# Designing a minibinder for mitochondrial ribosomal protein S6-2

The starting design is a three-helix, 73-residue minibinder that lays its first helix against a helix and several strands of its target, a putative mitochondrial ribosomal protein S6-2 from Eimeriorina. Every structure and binding outcome here is computed, not measured.

Target: MVFYETFVLFSKRVQRADIRQLLKQQEALITKHHGSMLAVRDLGWRKTAFRVIKPRQGIFWFGRLFYFSFGANPAAITEMSQSLQSTNGVLRHATVRMKKRHNLMTYNHYIHARD

Starting binder: SEERFAMFLDIIEILLDSKNPSRAMLEFMRDELEEGERIAKEMPISEERRAEFMARVNEYKERVKELLEPLDQ

Computed backbone of the complex, before any changes:
């Protein structure tokens, strides 16, 4: 089992029900690949200085940022990425491999430091 | 904000409905729900809305406790 972190940036038009559905789909894919979601954080509205993959105007990058960590077989990453790529309202997503499992446990305590 | 707290509760529900929650995930949810209880009691919201949030918090705390009980014994 390999540990990962995923960040998802949602457009302002995405509603709570849509975010809930996406999280449920991602959790189901993790479970399909014999994994477990470990933590989920609503990081709130963020202005990013980075280019968003799809916007051609380049005016202003702003969205609702979500984070989740999980363990799964590496095969899960392709399927999860395809699902995120095909979801309307997802402006950007990125998944990175975590190096150590104990960093996940320490990371869980940061949730209490958020609003 | 009221909307972010609702999202927090939705997240906990999703995690509780997962097939095989790990001990680490259950302990994460327990700690989050304790903080969530404190936040819900202090939020500037109507008493009706607070009661709705507190009912969900208490339900989820009980479900986490039930799932942790066999792991602690």
């Amino acid at each position: 089992m390999v540990f990962y972190e995923t960040f998802v940036l949602f457009s302002k038009r995405v509603q709570r029900a849509d975010i809930r559905q996406l999280l449920k789909q991602q959790e189901a894919l993790i479970t399909k690949h014999h994994g477990s979601m470990l933590a989920v954080r609503d990081l709130g509205w963020r202005k990013t200085a980075f280019r968003v993959i799809k916007p051609r105007q380049g005016i202003f990058w702003f969205g609702r940022l979500f984070y989740f960590s999980f363990g799964a077989n590496p095969a899960a990453i392709t399927e999860m990425s395809q699902s995120l790529q095909s979801t309307n309202g997802v402006l950007r997503h990125a998944t990175v491999r975590m190096k150590k499992r104990h960093n996940l446990m320490t990371y869980n305590h940061y949730i209490h430091a958020r609003d | 904000s009221e909307e972010r707290f609702a999202m927090f509760l939705d997240i906990i529900e999703i995690l509780l409905d997962s097939k095989n929650p790990s001990r680490a995930m259950l302990e994460f949810m327990r700690d989050e729900l304790e903080e969530g209880e404190r936040i819900a009691k202090e939020m500037p919201i109507s008493e009706e809305r607070r009661a709705e949030f507190m009912a969900r918090v208490n339900e989820y705390k009980e479900r986490v406790k039930e799932l942790l009980e066999p792991l602690d014994q």

On binder helix 1, M7, I11, I14 and L15 cover a hydrophobic patch that includes target I19, L23, M37, V40 and F66. Around it, binder E3, R4, D10 and E13 form salt bridges with target R64, D42, R16 and R20, respectively. The following loop and helix 2 add further contacts.

Each candidate is compared with its parent, the best design so far. Residues belong to the binder unless marked as the target's.

1. True or false: L15→H + M25→F binds about as well as the parent? Prediction: false, it binds far worse. L15 on helix 1 and M25 on helix 2 both rest on target M37, and L15 also meets target V40. The candidate has no reliable pose; polar histidine may suit this patch poorly, or phenylalanine may crowd it.

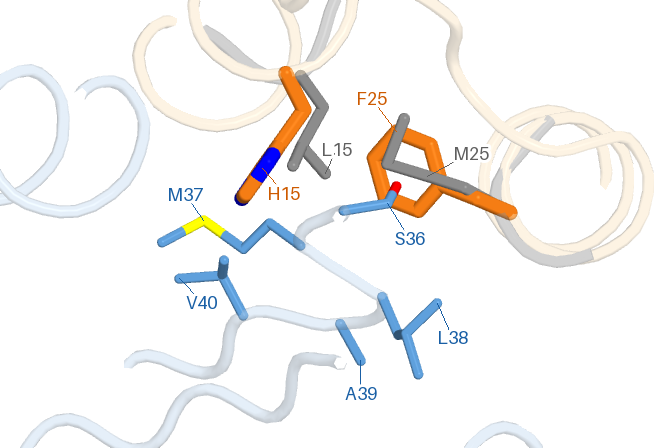
L15→H + M25→F is overlaid on the parent's pose near target M37 and V40, with old side chains gray, new ones orange and target residues blue. In every panel, a dashed line is a polar contact in that particular model; only those that persist from model to model count as bonds in the text.

2. Is R4→Q an improvement or a regression? Prediction: a large regression. On helix 1, R4 holds target D42 through both a salt bridge and a hydrogen bond to its backbone. Neutral glutamine cannot form the bridge, which may be why no clear pose emerges.

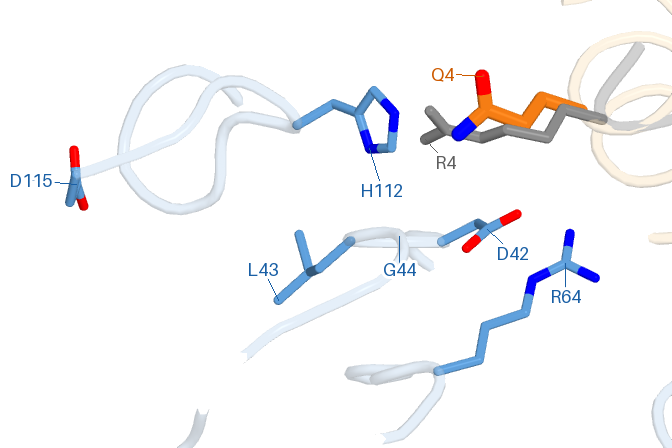
R4→Q is shown near target D42, L43 and G44.

3. Would you expect R4→K to loosen the binder's hold? Prediction: yes, it loosens, and the placement becomes uncertain. Lysine keeps the positive charge, so target D42 probably also favors arginine's reach and multiple hydrogen-bond donors.

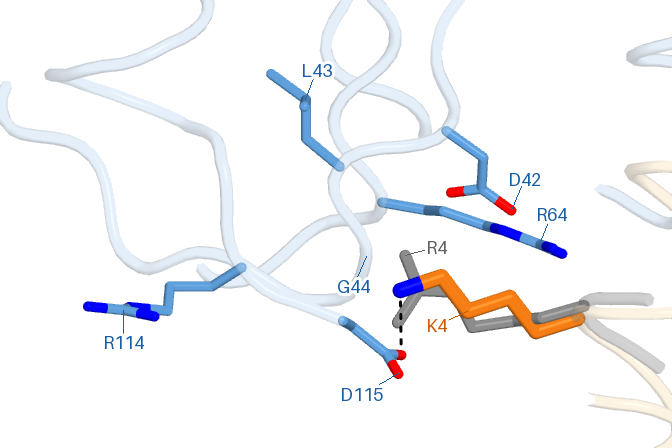
R4→K is shown near target D42 and R64.

4. Does R4→Y + A6→V + D31→Y improve binding, or is it a liability? Prediction: a serious liability, with no dependable pose. In the parent, A6 touches target R16 and D31 has no steady partner. Losing R4's bonds to target D42 could suffice, though the other changes may contribute.

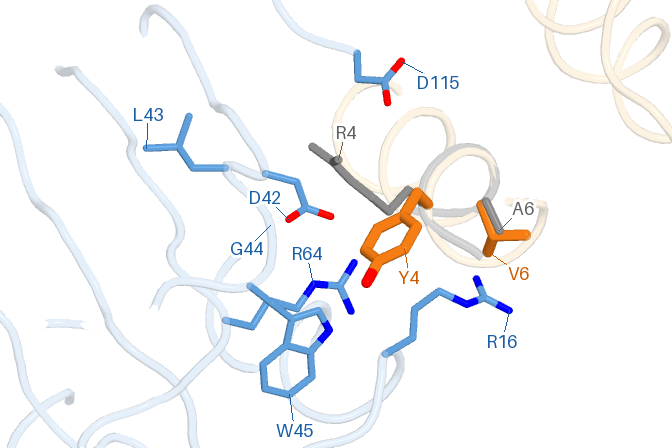
R4→Y + A6→V is overlaid on the parent's pose near target D42 and R16.

5. True or false: A24→P + E35→Q boosts affinity? Prediction: true, it rises sharply, and this becomes the parent. On helix 2, P24 meets target L38 where alanine had no steady contact, while Q35 gives up glutamate's contact with target H112. Proline may add hydrophobic packing and stiffen the helix's start, but neither change is tested alone.

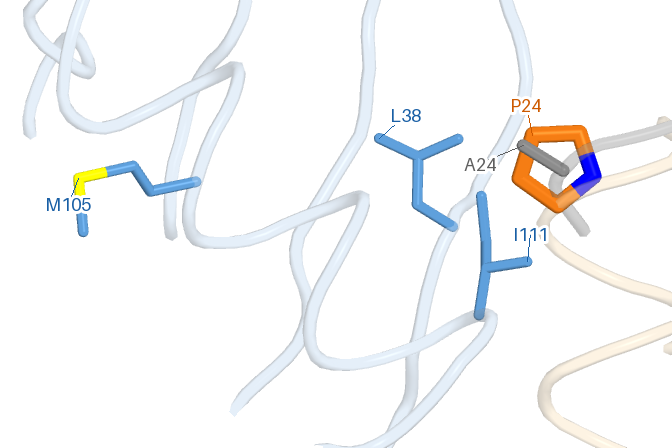
A24→P is shown with target L38, M105 and I111.

6. Is E3→H + P24→K better, worse or a tie? Prediction: far worse, with no settled pose. The changes remove both the acid paired with target R64 and the ring resting on target L38. Either loss could be responsible.

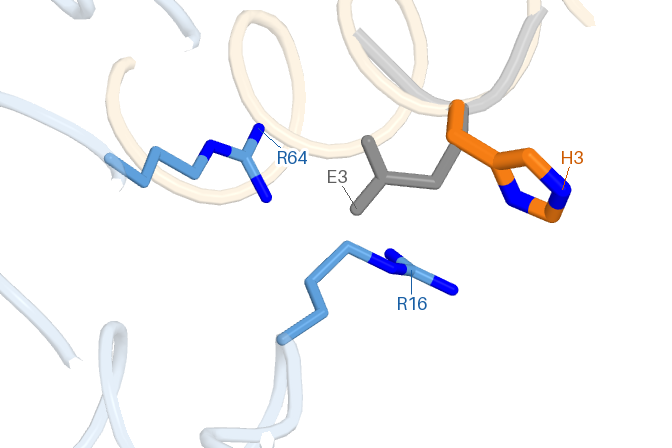
E3→H is overlaid on the parent's pose near target R16 and R64.

7. True or false: F28→Q and the parent bind about equally? Prediction: false, the candidate binds better and is carried forward. F28 on helix 2 lies against target A39 and V40, whereas glutamine finds no steady partner. The binder shifts, losing S22's hydrogen bond to target S36 and M25's contact with target M37, and bringing R4 and R49 near the like charges of target R64 and R16. These contacts do not explain the gain.

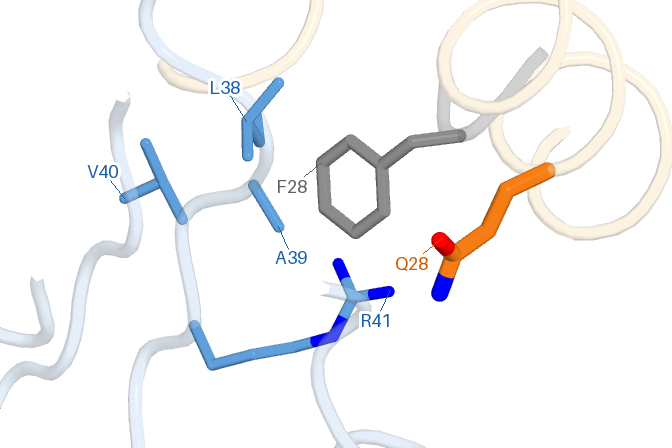
F28→Q is shown beside target A39, V40 and R41.

8. Is D10→E + N20→T + I39→L an improvement or a regression? Prediction: a large regression, with no trustworthy pose. In the parent, D10 bridges target R16 and R20, loop residue N20 grazes target S36, and I39 on helix 2 meets target I111. Glutamate's extra carbon might misplace the charge between the arginines, but the three effects cannot be separated.

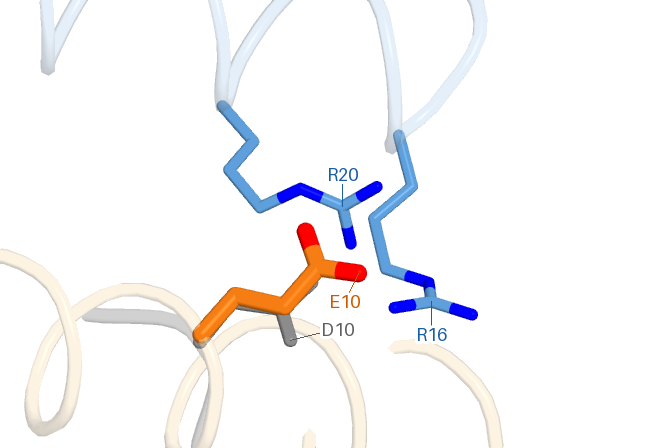
D10→E is overlaid on the parent's pose beside target R16 and R20.

9. Would you expect R4→Q + S18→A to loosen the hold? Prediction: yes, greatly. A18 keeps the loop's contact with target E27, but Q4 loses the bridge to target D42, and a new bridge from E3 to target R16 does not make up the difference. Given candidate 2, R4→Q is the likely cause.

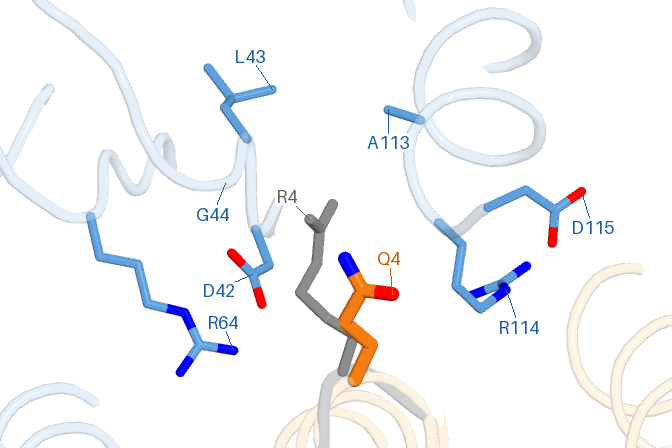
R4→Q is shown near target D42, G44 and R64.

10. Does K19→P + Q35→E help binding, or is it a liability? Prediction: a major liability. Position 19 trades packing against target T31 for a backbone hydrogen bond to target S36. Position 35 goes from brushing target I111 and H112 to resting on that isoleucine. The contacts offer no clear explanation, though proline could strain the loop.

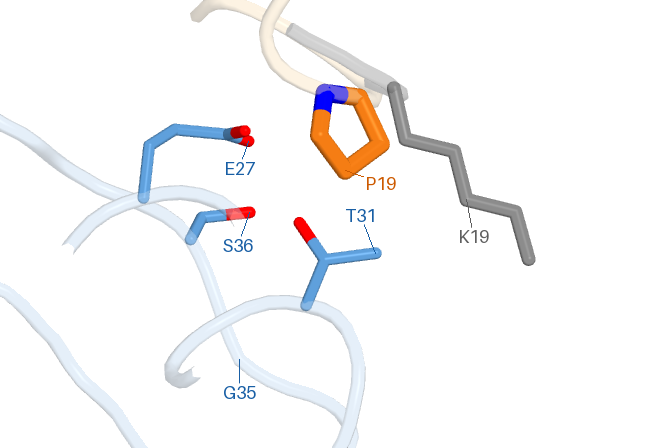
K19→P is shown with target E27, T31 and S36.

11. True or false: D17→E + Q28→F + M54→Q raises affinity? Prediction: true, and all three changes are kept. E17 gains a glancing contact with target K24, the restored F28 covers target A39, V40 and R41, and position 54 stays off the interface. In the loop, K19 leaves target T31, but S18 now hydrogen-bonds to target E27, and N20 to target G35 and S36. R49 also moves away from target R16. Several of these shifts could help, and since removing F28 was favorable earlier, the ring cannot simply take the credit.

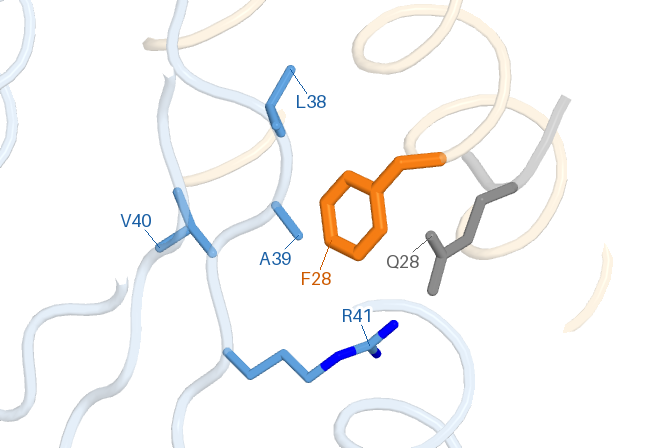
Q28→F is shown beside target A39, V40 and R41.

12. Would you tag A6→F as better, worse or a tie? Prediction: far worse, with no convincing pose. Alanine's small methyl group sits against target R16. A phenyl ring probably crowds that arginine, which also pairs with binder D10.

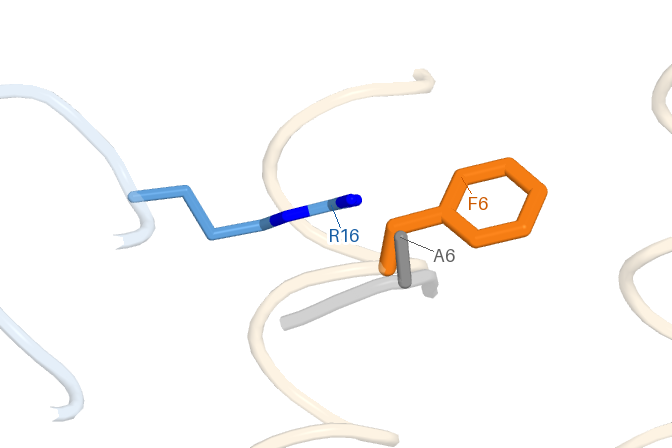
A6→F is shown beside target R16.

13. True or false: A55→R + K61→Q binds about as well as the parent? Prediction: true, and the parent stays. Both positions lie on helix 3 with no steady target contact before or after, which likely explains the tolerance.

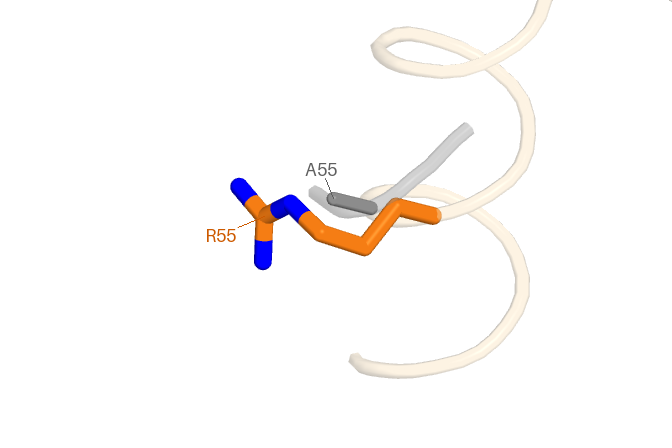
A55→R is shown, with no target residue close enough to draw.

14. Is E3→S + E13→Q an improvement or a regression? Prediction: a steep regression, leaving the pose in doubt. These helix 1 acids pair with target R64 and R20. Their replacements are polar but neutral, suggesting that charge matters at one or both sites.

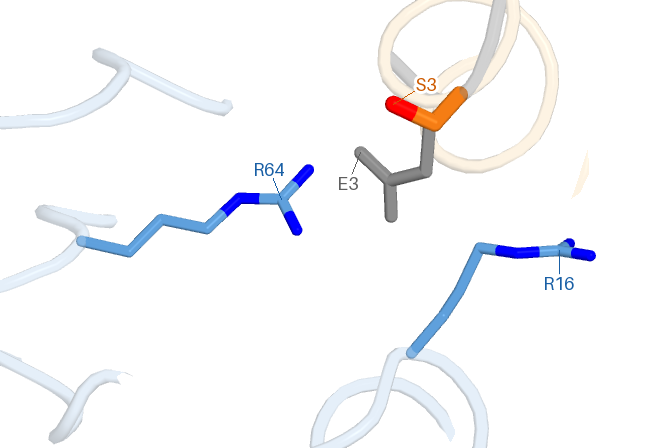
E3→S is overlaid on the parent's pose near target R16 and R64.

15. Would you expect L15→V + E32→M to loosen the hold? Prediction: yes, severely, and no reliable pose remains. Shorter valine may not reach target M37 and V40 as leucine does, and methionine cannot keep the salt bridge E32 now makes with target R41. Either could account for the drop.

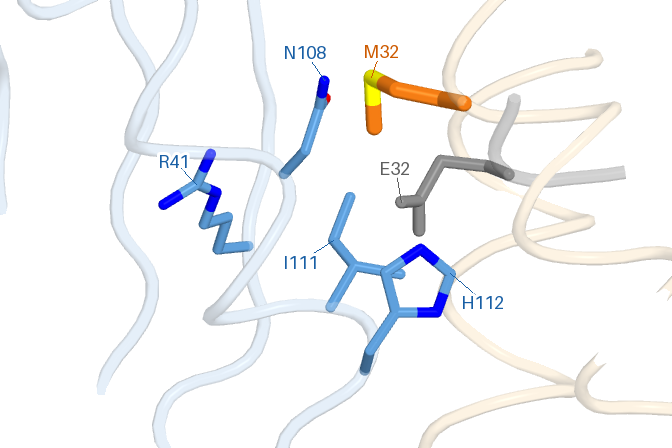
E32→M is shown with target R41, I111 and H112.

16. Does I12→M + S22→V improve binding, or is it a liability? Prediction: it improves binding, and both changes are kept. Loop position 22 swaps a hydrogen bond to target S36 for packing against it, while P24 loses touch with target L38. Position 12 has no steady target contact either way. Valine may fit more snugly, or methionine may adjust the binder's own packing; the contacts do not settle it.

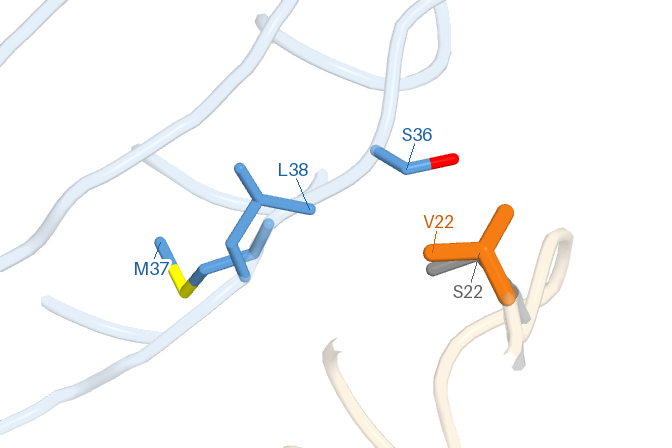
S22→V is shown beside target S36, M37 and L38.

Candidate 16 is the best design overall, with a confidently modelled interface and far better predicted binding than the start. It carries I12→M + D17→E + S22→V + A24→P + E35→Q + M54→Q.

Final binder: SEERFAMFLDIMEILLESKNPVRPMLEFMRDELEQGERIAKEMPISEERRAEFQARVNEYKERVKELLEPLDQ

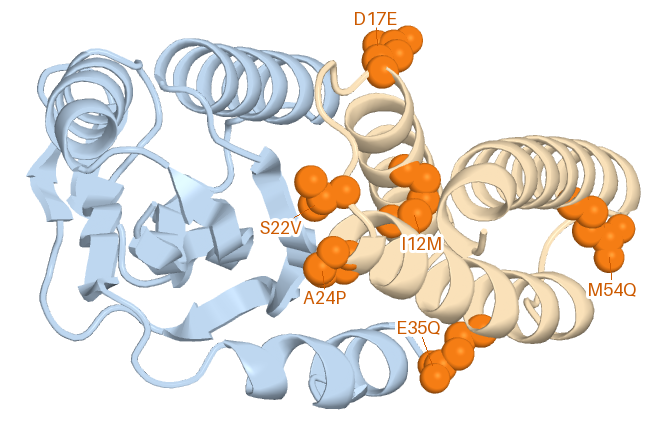
The final complex shows the target in pale blue and the binder in pale orange, with side chains that differ from the start as orange spheres.

The predictions favor a first helix with a hydrophobic face (M7, I11, I14 and L15) bordered by matching charges: acids at 3, 10 and 13 for target R64, R16 and R20, and arginine at 4 for target D42. Single changes support arginine at 4 and a small side chain at 6; the other preferences rest on combined changes or modelled contacts alone.

Beyond that helix, the favored design has hydrogen-bonding residues at 18 and 20, valine at 22, proline at 24, and an acid at 32 facing target R41. M25 and F28 cover the target's strand, although glutamine can also serve at 28. The predictions argue against replacing R4, even with lysine, or putting a bulky ring at 6, and more tentatively against neutralizing the bridging acids or making position 15 shorter or polar.